Student: What is the target?

Tutor: A VOC family protein from Streptococcus, possibly just one domain of it.

Student: Here are the starting sequences.

Target: MKLNVQLKFSGNAEEAFLFYKDIFKTDLSPIYRYKDMAAMGMDNIPQNIGNYVANIMLSIGESKIIGYDAMEQDFKRSVNQDTLIHITPDSKEEAKRIFDALSDNGKVINPINQTPFGYYGSLIDKYGVGWEVLIEIV

Binder, a 90-residue minibinder: GDDDDEEEAEENPRIMLRIFRNFGELKELRKAAEKGELSEEEVLEEALEIQEEFLELMEALKAPNAGKVKEKIAEALAKEMEELAEALAQ

Backbone model:
């Protein structure tokens, strides 16, 4: 059994995943677009979203984040701080680097710092995605 | 009625999104196999699970041109499975 995160965007999934690729220093999957659905014979694909992302993936360790753009043109991401993607970098230096990069033009919820339960921070990134960075005390 | 027709039209694009996710997963599985990150047994087990999901999703597609869409999906899947088998033989 595996758990992955799927993220829905309003037309900027590719931009967001290129941003994550640079931060996490990992590979993107091939990008499937809505025009690829049309090319396979699907008749009801709006032409104005043909270049929008139907599927993109990024590996983070043994997990994946999965992204796509909404077909509905009035979709907007909810601003919801109740769900955060929890990541555990290999070192404090890497945790700080990743936290600072993710928080660029975003909102810091908890500044990354040493706490009794570990080196911890949380944020909402510029795409509205929530992140929690933790290195537990061993 | 009309509600049933609208519901089916929304279902096909969601099914295709899942099918494209499965193609992405299969390509990522091939990359992991090429890098030696998974055993042959792990690759084959995961590939079987992904293939089973393809068959379920293709059966769920209900469109006037579903036969042609399914044929293109099956052709693409066969190519990906061949490339995965080549990666395991390396």
């Amino acid at each position: 059994m595996k758990l992955n995160v799927q993220l829905k965007f309003s037309g900027n999934a590719e931009e967001a995943f290129l941003f994550y690729k640079d931060i996490f220093k990992t590979d993107l999957s091939p990008i499937y677009r809505y025009k690829d659905m049309a090319a396979m014979g699907m008749d009801n694909i709006p032409q104005n979203i043909g270049n929008y992302v139907a599927n993109i993936m990024l590996s983070i360790g043994e997990s994946k984040i999965i992204g796509y753009d909404a077909m509905e043109q009035d979709f907007k991401r909810s601003v919801n701080q109740d769900t955060l993607i929890h990541i555990t970098p290999d070192s404090k230096e890497e945790a700080k680097r990743i936290f600072d990069a993710l928080s660029d033009n975003g909102k810091v919820i908890n500044p990354i710092n040493q706490t009794p339960f570990g080196y911890y921070g949380s944020l909402i990134d510029k795409y509205g995605v929530g992140w929690e960075v933790l290195i537990e005390i061993v | 009625g009309d509600d049933d027709d609208e519901e089916e039209a929304e279902e096909n694009p969601r099914i295709m999104l899942r099918i494209f996710r499965n193609f992405g997963e299969l390509k990522e599985l091939r990359k992991a196999a090429e890098k030696g990150e998974l055993s042959e047994e792990e690759v084959l087990e995961e590939a079987l699970e992904i293939q089973e999901e393809f068959l379920e999703l293709m059966e769920a597609l209900k469109a006037p041109n579903a036969g042609k869409v399914k044929e293109k999906i099956a052709e693409a899947l066969a190519k990906e499975m061949e490339e995965l088998a080549e990666a395991l033989a390396q």

Where do they meet?

Tutor: The binder's first helix lies against a largely hydrophobic target surface that includes Y32, Y34, M37, M40 and Y68. Its third helix reaches the target around G41. All structures and outcomes here are computed rather than measured. Each trial is compared with the parent sequence, the best design so far.

Student: What does F23Y do, in the first helix?

Tutor: It is predicted to bind far worse. The binder's F23 rests against target Y32, but with tyrosine there is no reliable pose to inspect. The added hydroxyl may be hard to accommodate.

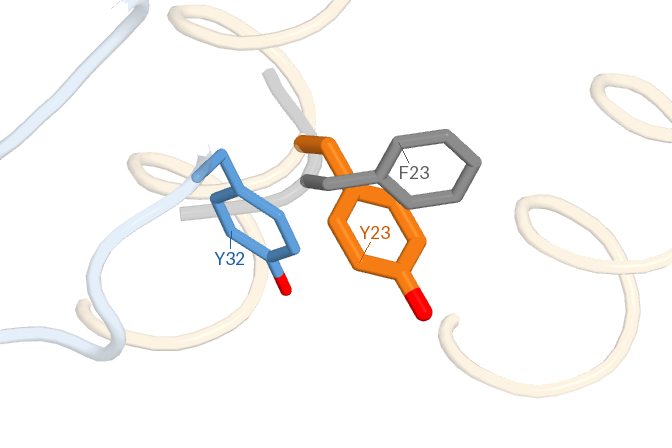
F23Y beside target Y32, with the old side chain gray, the new one orange and target residues blue. Here and below, any dashes link polar atoms that lie close in one sampled model; the discussion ignores those that don't recur across predictions.

Student: And E25T, in the same helix?

Tutor: Predicted binding is about the same. Either side chain only grazes target M57 and K64. Binder N12 picks up target M42, without evident benefit.

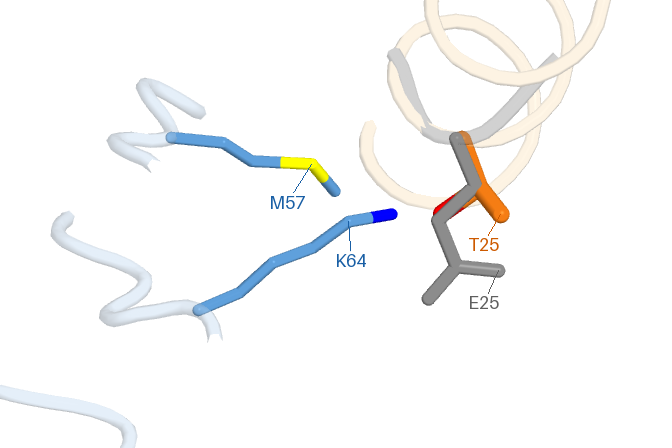
E25T with target M57 and K64.

Student: What about P13V, early in that helix?

Tutor: That is predicted to bind far better. Proline touches target M71, while valine reaches M37 as well. Its branched hydrophobic side chain probably suits these methionines, and it restores a backbone NH, which may help the helix. P13V joins the parent sequence.

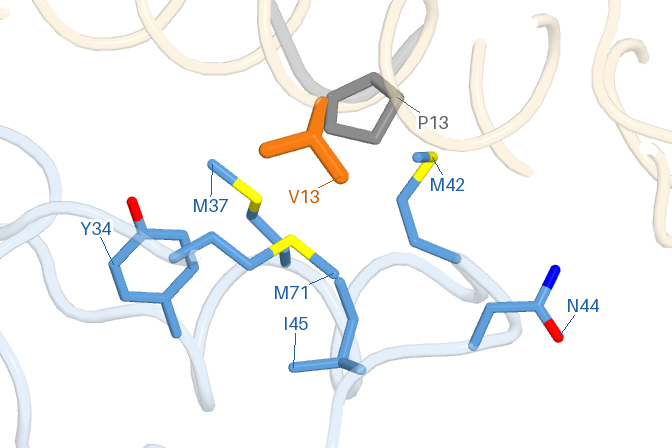
P13V amid target Y34, M37, M42, N44, I45 and M71.

Student: E46K reverses a charge in the second helix. What follows?

Tutor: Little changes in the prediction. Binder E46 forms a salt bridge with target K2, and lysine finds no lasting partner, so that bridge seems dispensable.

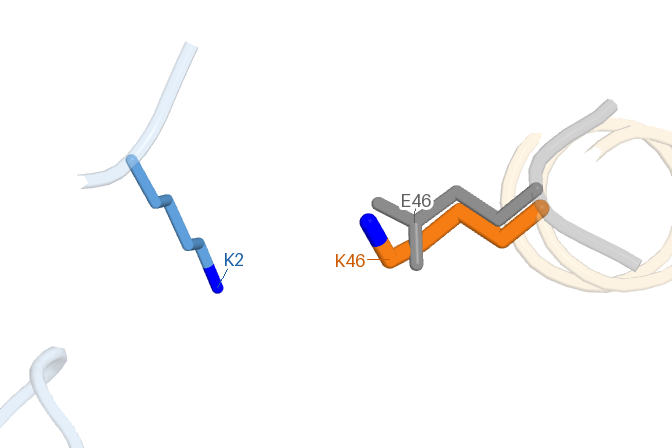
E46K with target K2.

Student: How does F23W fare?

Tutor: It is predicted to bind worse. Tryptophan keeps target Y32 and adds M40, so extra contact alone is no guarantee. Taken with tyrosine, this suggests the position dislikes larger rings bearing polar groups.

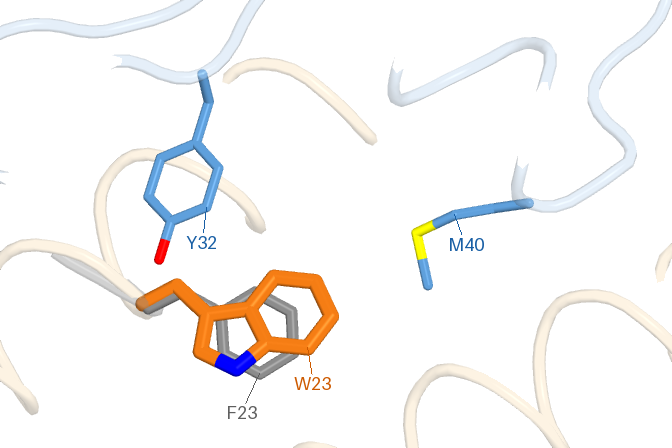
F23W with target Y32 and M40.

Student: And R21I, in the first helix?

Tutor: The prediction is worse binding. Arginine lies against target M57 and I66 and hydrogen-bonds to Q6. Isoleucine keeps the packing but cannot make that bond, which plausibly explains the loss.

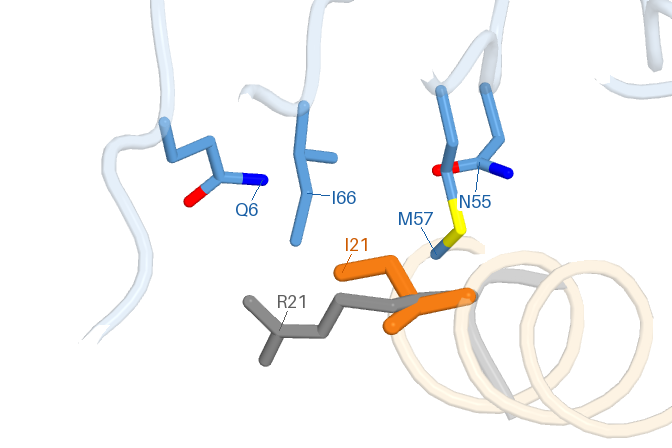
R21I with target Q6, N55, M57 and I66.

Student: What about F20M/K72M, in the first and third helices?

Tutor: The pair is predicted to bind far worse. In the parent sequence, F20 nestles among target Y32, D36, M37, M40 and A54, and K72 touches M40. The variant has no trustworthy pose. Losing that well-surrounded ring is a plausible cause, but the swaps cannot be separated.

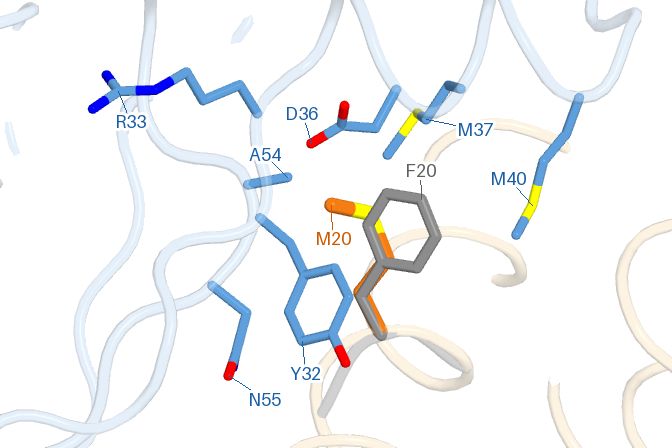
F20M, laid onto the earlier design's pose, with target Y32, R33, D36, M37, M40, A54 and N55.

Student: What does L17R do, in the first helix?

Tutor: It is predicted to bind better. Leucine sits against target Y34, M37, A54 and Y68. Arginine still packs on the latter three and hydrogen-bonds to Y34, so its long stem probably stands in for leucine while its tip finds a polar partner.

Elsewhere, target M40 trades binder F20 for M16, binder R21 reaches target N55, and binder E28 forms a salt bridge with target K64. These shifts may contribute too. L17R is carried forward.

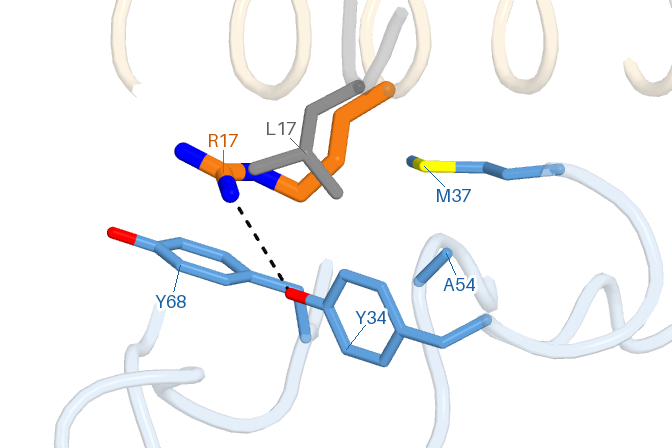
L17R with target Y34, M37, A54 and Y68.

Student: And F20I/F23W?

Tutor: Far worse binding is predicted. Both original rings touch target Y32, with F20 also meeting D36, M37 and A54, and the variant yields no dependable pose. F23W alone was a setback earlier; isoleucine may compound it by filling the ring's space poorly, though F20I is not isolated.

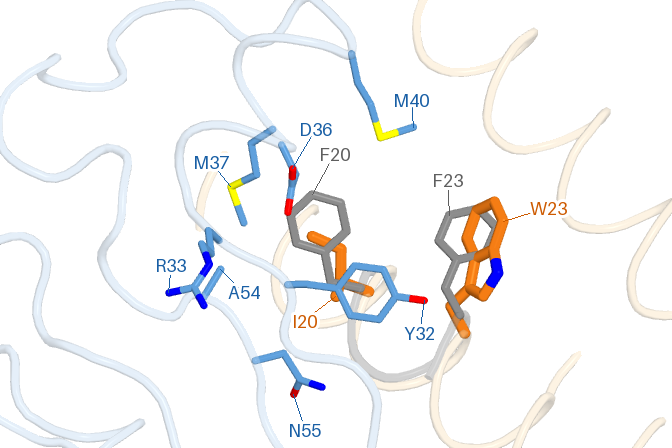
F20I/F23W with target Y32, R33, D36, M37, M40, A54 and N55.

Student: How about K35R, further along the first helix?

Tutor: Predicted binding holds steady. Both positively charged side chains form a salt bridge with target D27, so they appear interchangeable.

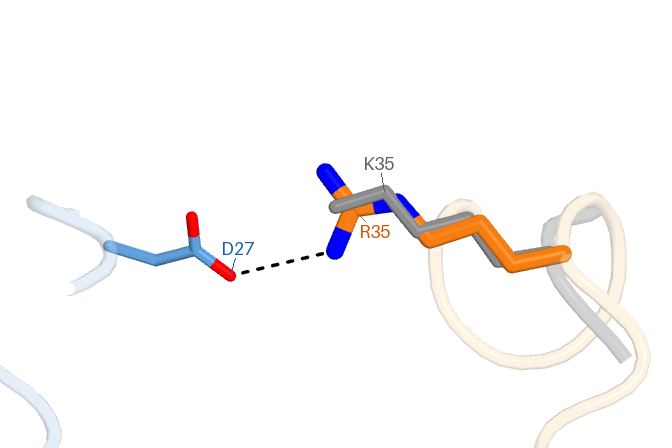
K35R with target D27.

Student: What happens with F20Q?

Tutor: It is predicted to bind far worse. Glutamine retains target Y32 and M37 but loses D36 and A54. This swap stands alone, so it shows that position 20 matters. A flexible polar amide probably cannot replace a broad hydrophobic ring here.

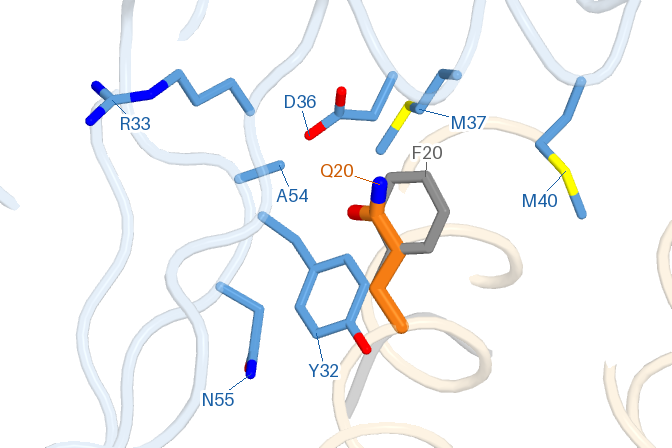
F20Q with target Y32, R33, D36, M37, M40, A54 and N55.

Student: And K27V/E28M, neighbours in the first helix?

Tutor: Together they are predicted to bind better. Valine touches target P30, as lysine did. Methionine gives up glutamate's salt bridge with target K64 and instead lies across S29, M57, S59 and K64. That broader packing may outweigh the lost charge pair, but neither swap can be credited separately. Both enter the parent sequence.

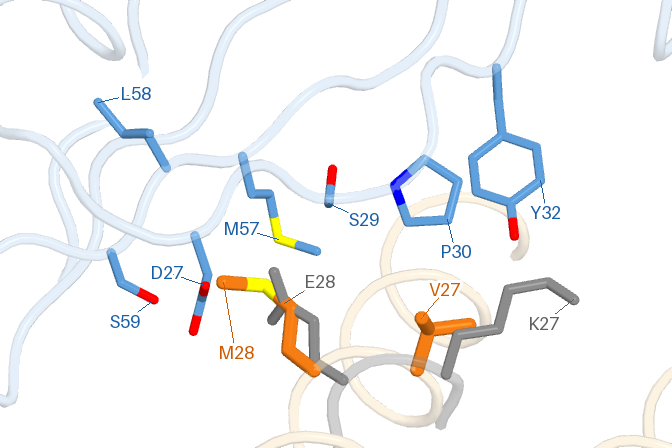
K27V/E28M with target D27, S29, P30, Y32, M57, L58 and S59.

Student: What does F23L give?

Tutor: Essentially unchanged predicted binding. Leucine leans on target Y32 just as phenylalanine does. Given the tyrosine and tryptophan results, the position seems to want a moderately sized, purely hydrophobic side chain, aromatic or otherwise.

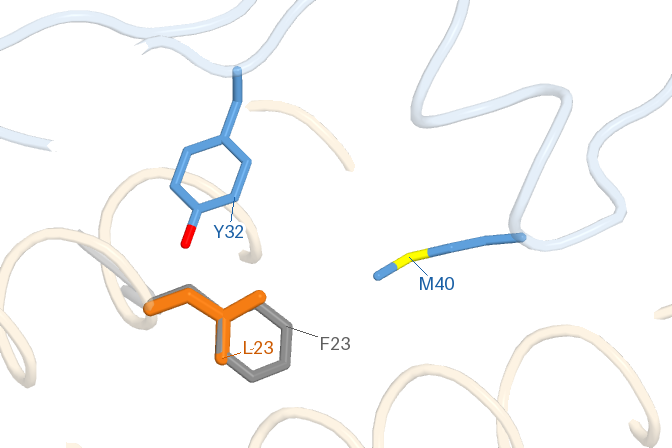
F23L with target Y32 and M40.

Student: And E49A, in the second helix?

Tutor: The prediction hardly moves. Neither residue makes lasting contact with the target, so removing the charge probably leaves the interface undisturbed.

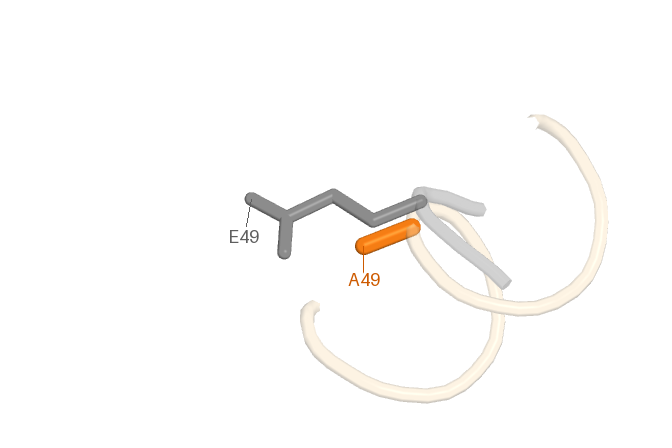
E49A, with no target residue close enough to draw.

Student: What about P64K, in a binder loop?

Tutor: It is predicted to bind about equally well. Neither proline nor lysine engages the target steadily, and the loop apparently tolerates either.

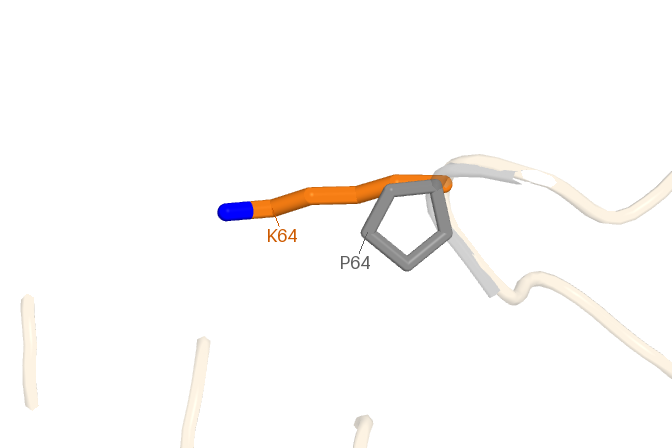
P64K, with no target residue near enough to show.

Student: How does M16V/F20Q fare, in the first helix?

Tutor: This combination is predicted to bind far worse. The shorter valine keeps target M37 and M42 but loses M40, while glutamine again loses D36 and A54. F20Q alone caused a large drop earlier and could account for this one, leaving the effect of M16V unknown.

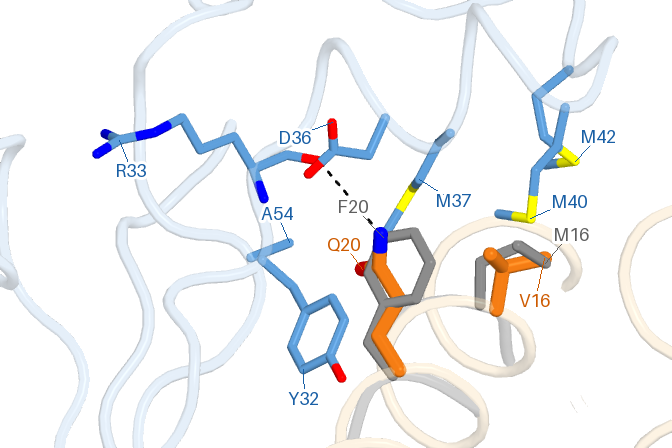
M16V/F20Q with target Y32, R33, D36, M37, M40, M42 and A54.

Student: And K35R on the current parent sequence?

Tutor: Again, predicted binding is much the same. Arginine preserves lysine's salt bridge with target D27, and the parent sequence keeps lysine.

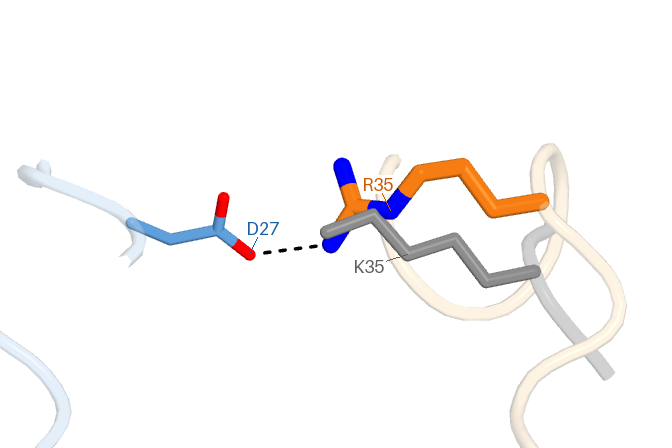
K35R beside target D27.

Student: Which design is best overall?

Tutor: The one carrying P13V/L17R/K27V/E28M, which has a confidently modelled interface and is predicted to bind far better than the start.

Its sequence: GDDDDEEEAEENVRIMRRIFRNFGELVMLRKAAEKGELSEEEVLEEALEIQEEFLELMEALKAPNAGKVKEKIAEALAKEMEELAEALAQ

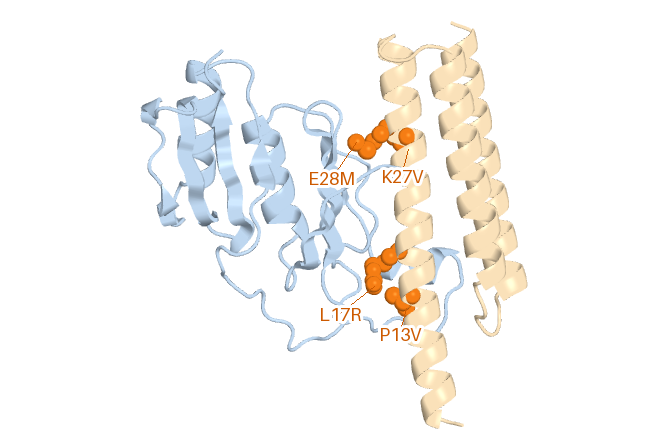
The whole final complex, with the target pale blue, the binder pale orange and side chains that differ from the start as orange spheres.

Student: So what does this target want from a binder?

Tutor: The predictions favor an interface carried by the binder's first helix. They favor phenylalanine at 20, against target Y32, D36, M37 and A54, and valine at 13, against Y34, M37 and M71. Arginine suits 17 and 21, combining packing with hydrogen bonds to target Y34 and Q6 respectively. Position 23 takes phenylalanine or leucine against target Y32. Valine at 27 and methionine at 28 are favored as a pair, covering target P30 and the area around M57.

Binder M16, N65, V69 and K72 also meet the target's stretch from M37 to M42, though their individual importance is untested. Binder positions 25, 35, 46, 49 and 64 tolerate the swaps tried.

The predictions argue against tyrosine or tryptophan at 23, isoleucine at 21, and giving up the ring at 20, since every variant without it is predicted to bind far worse.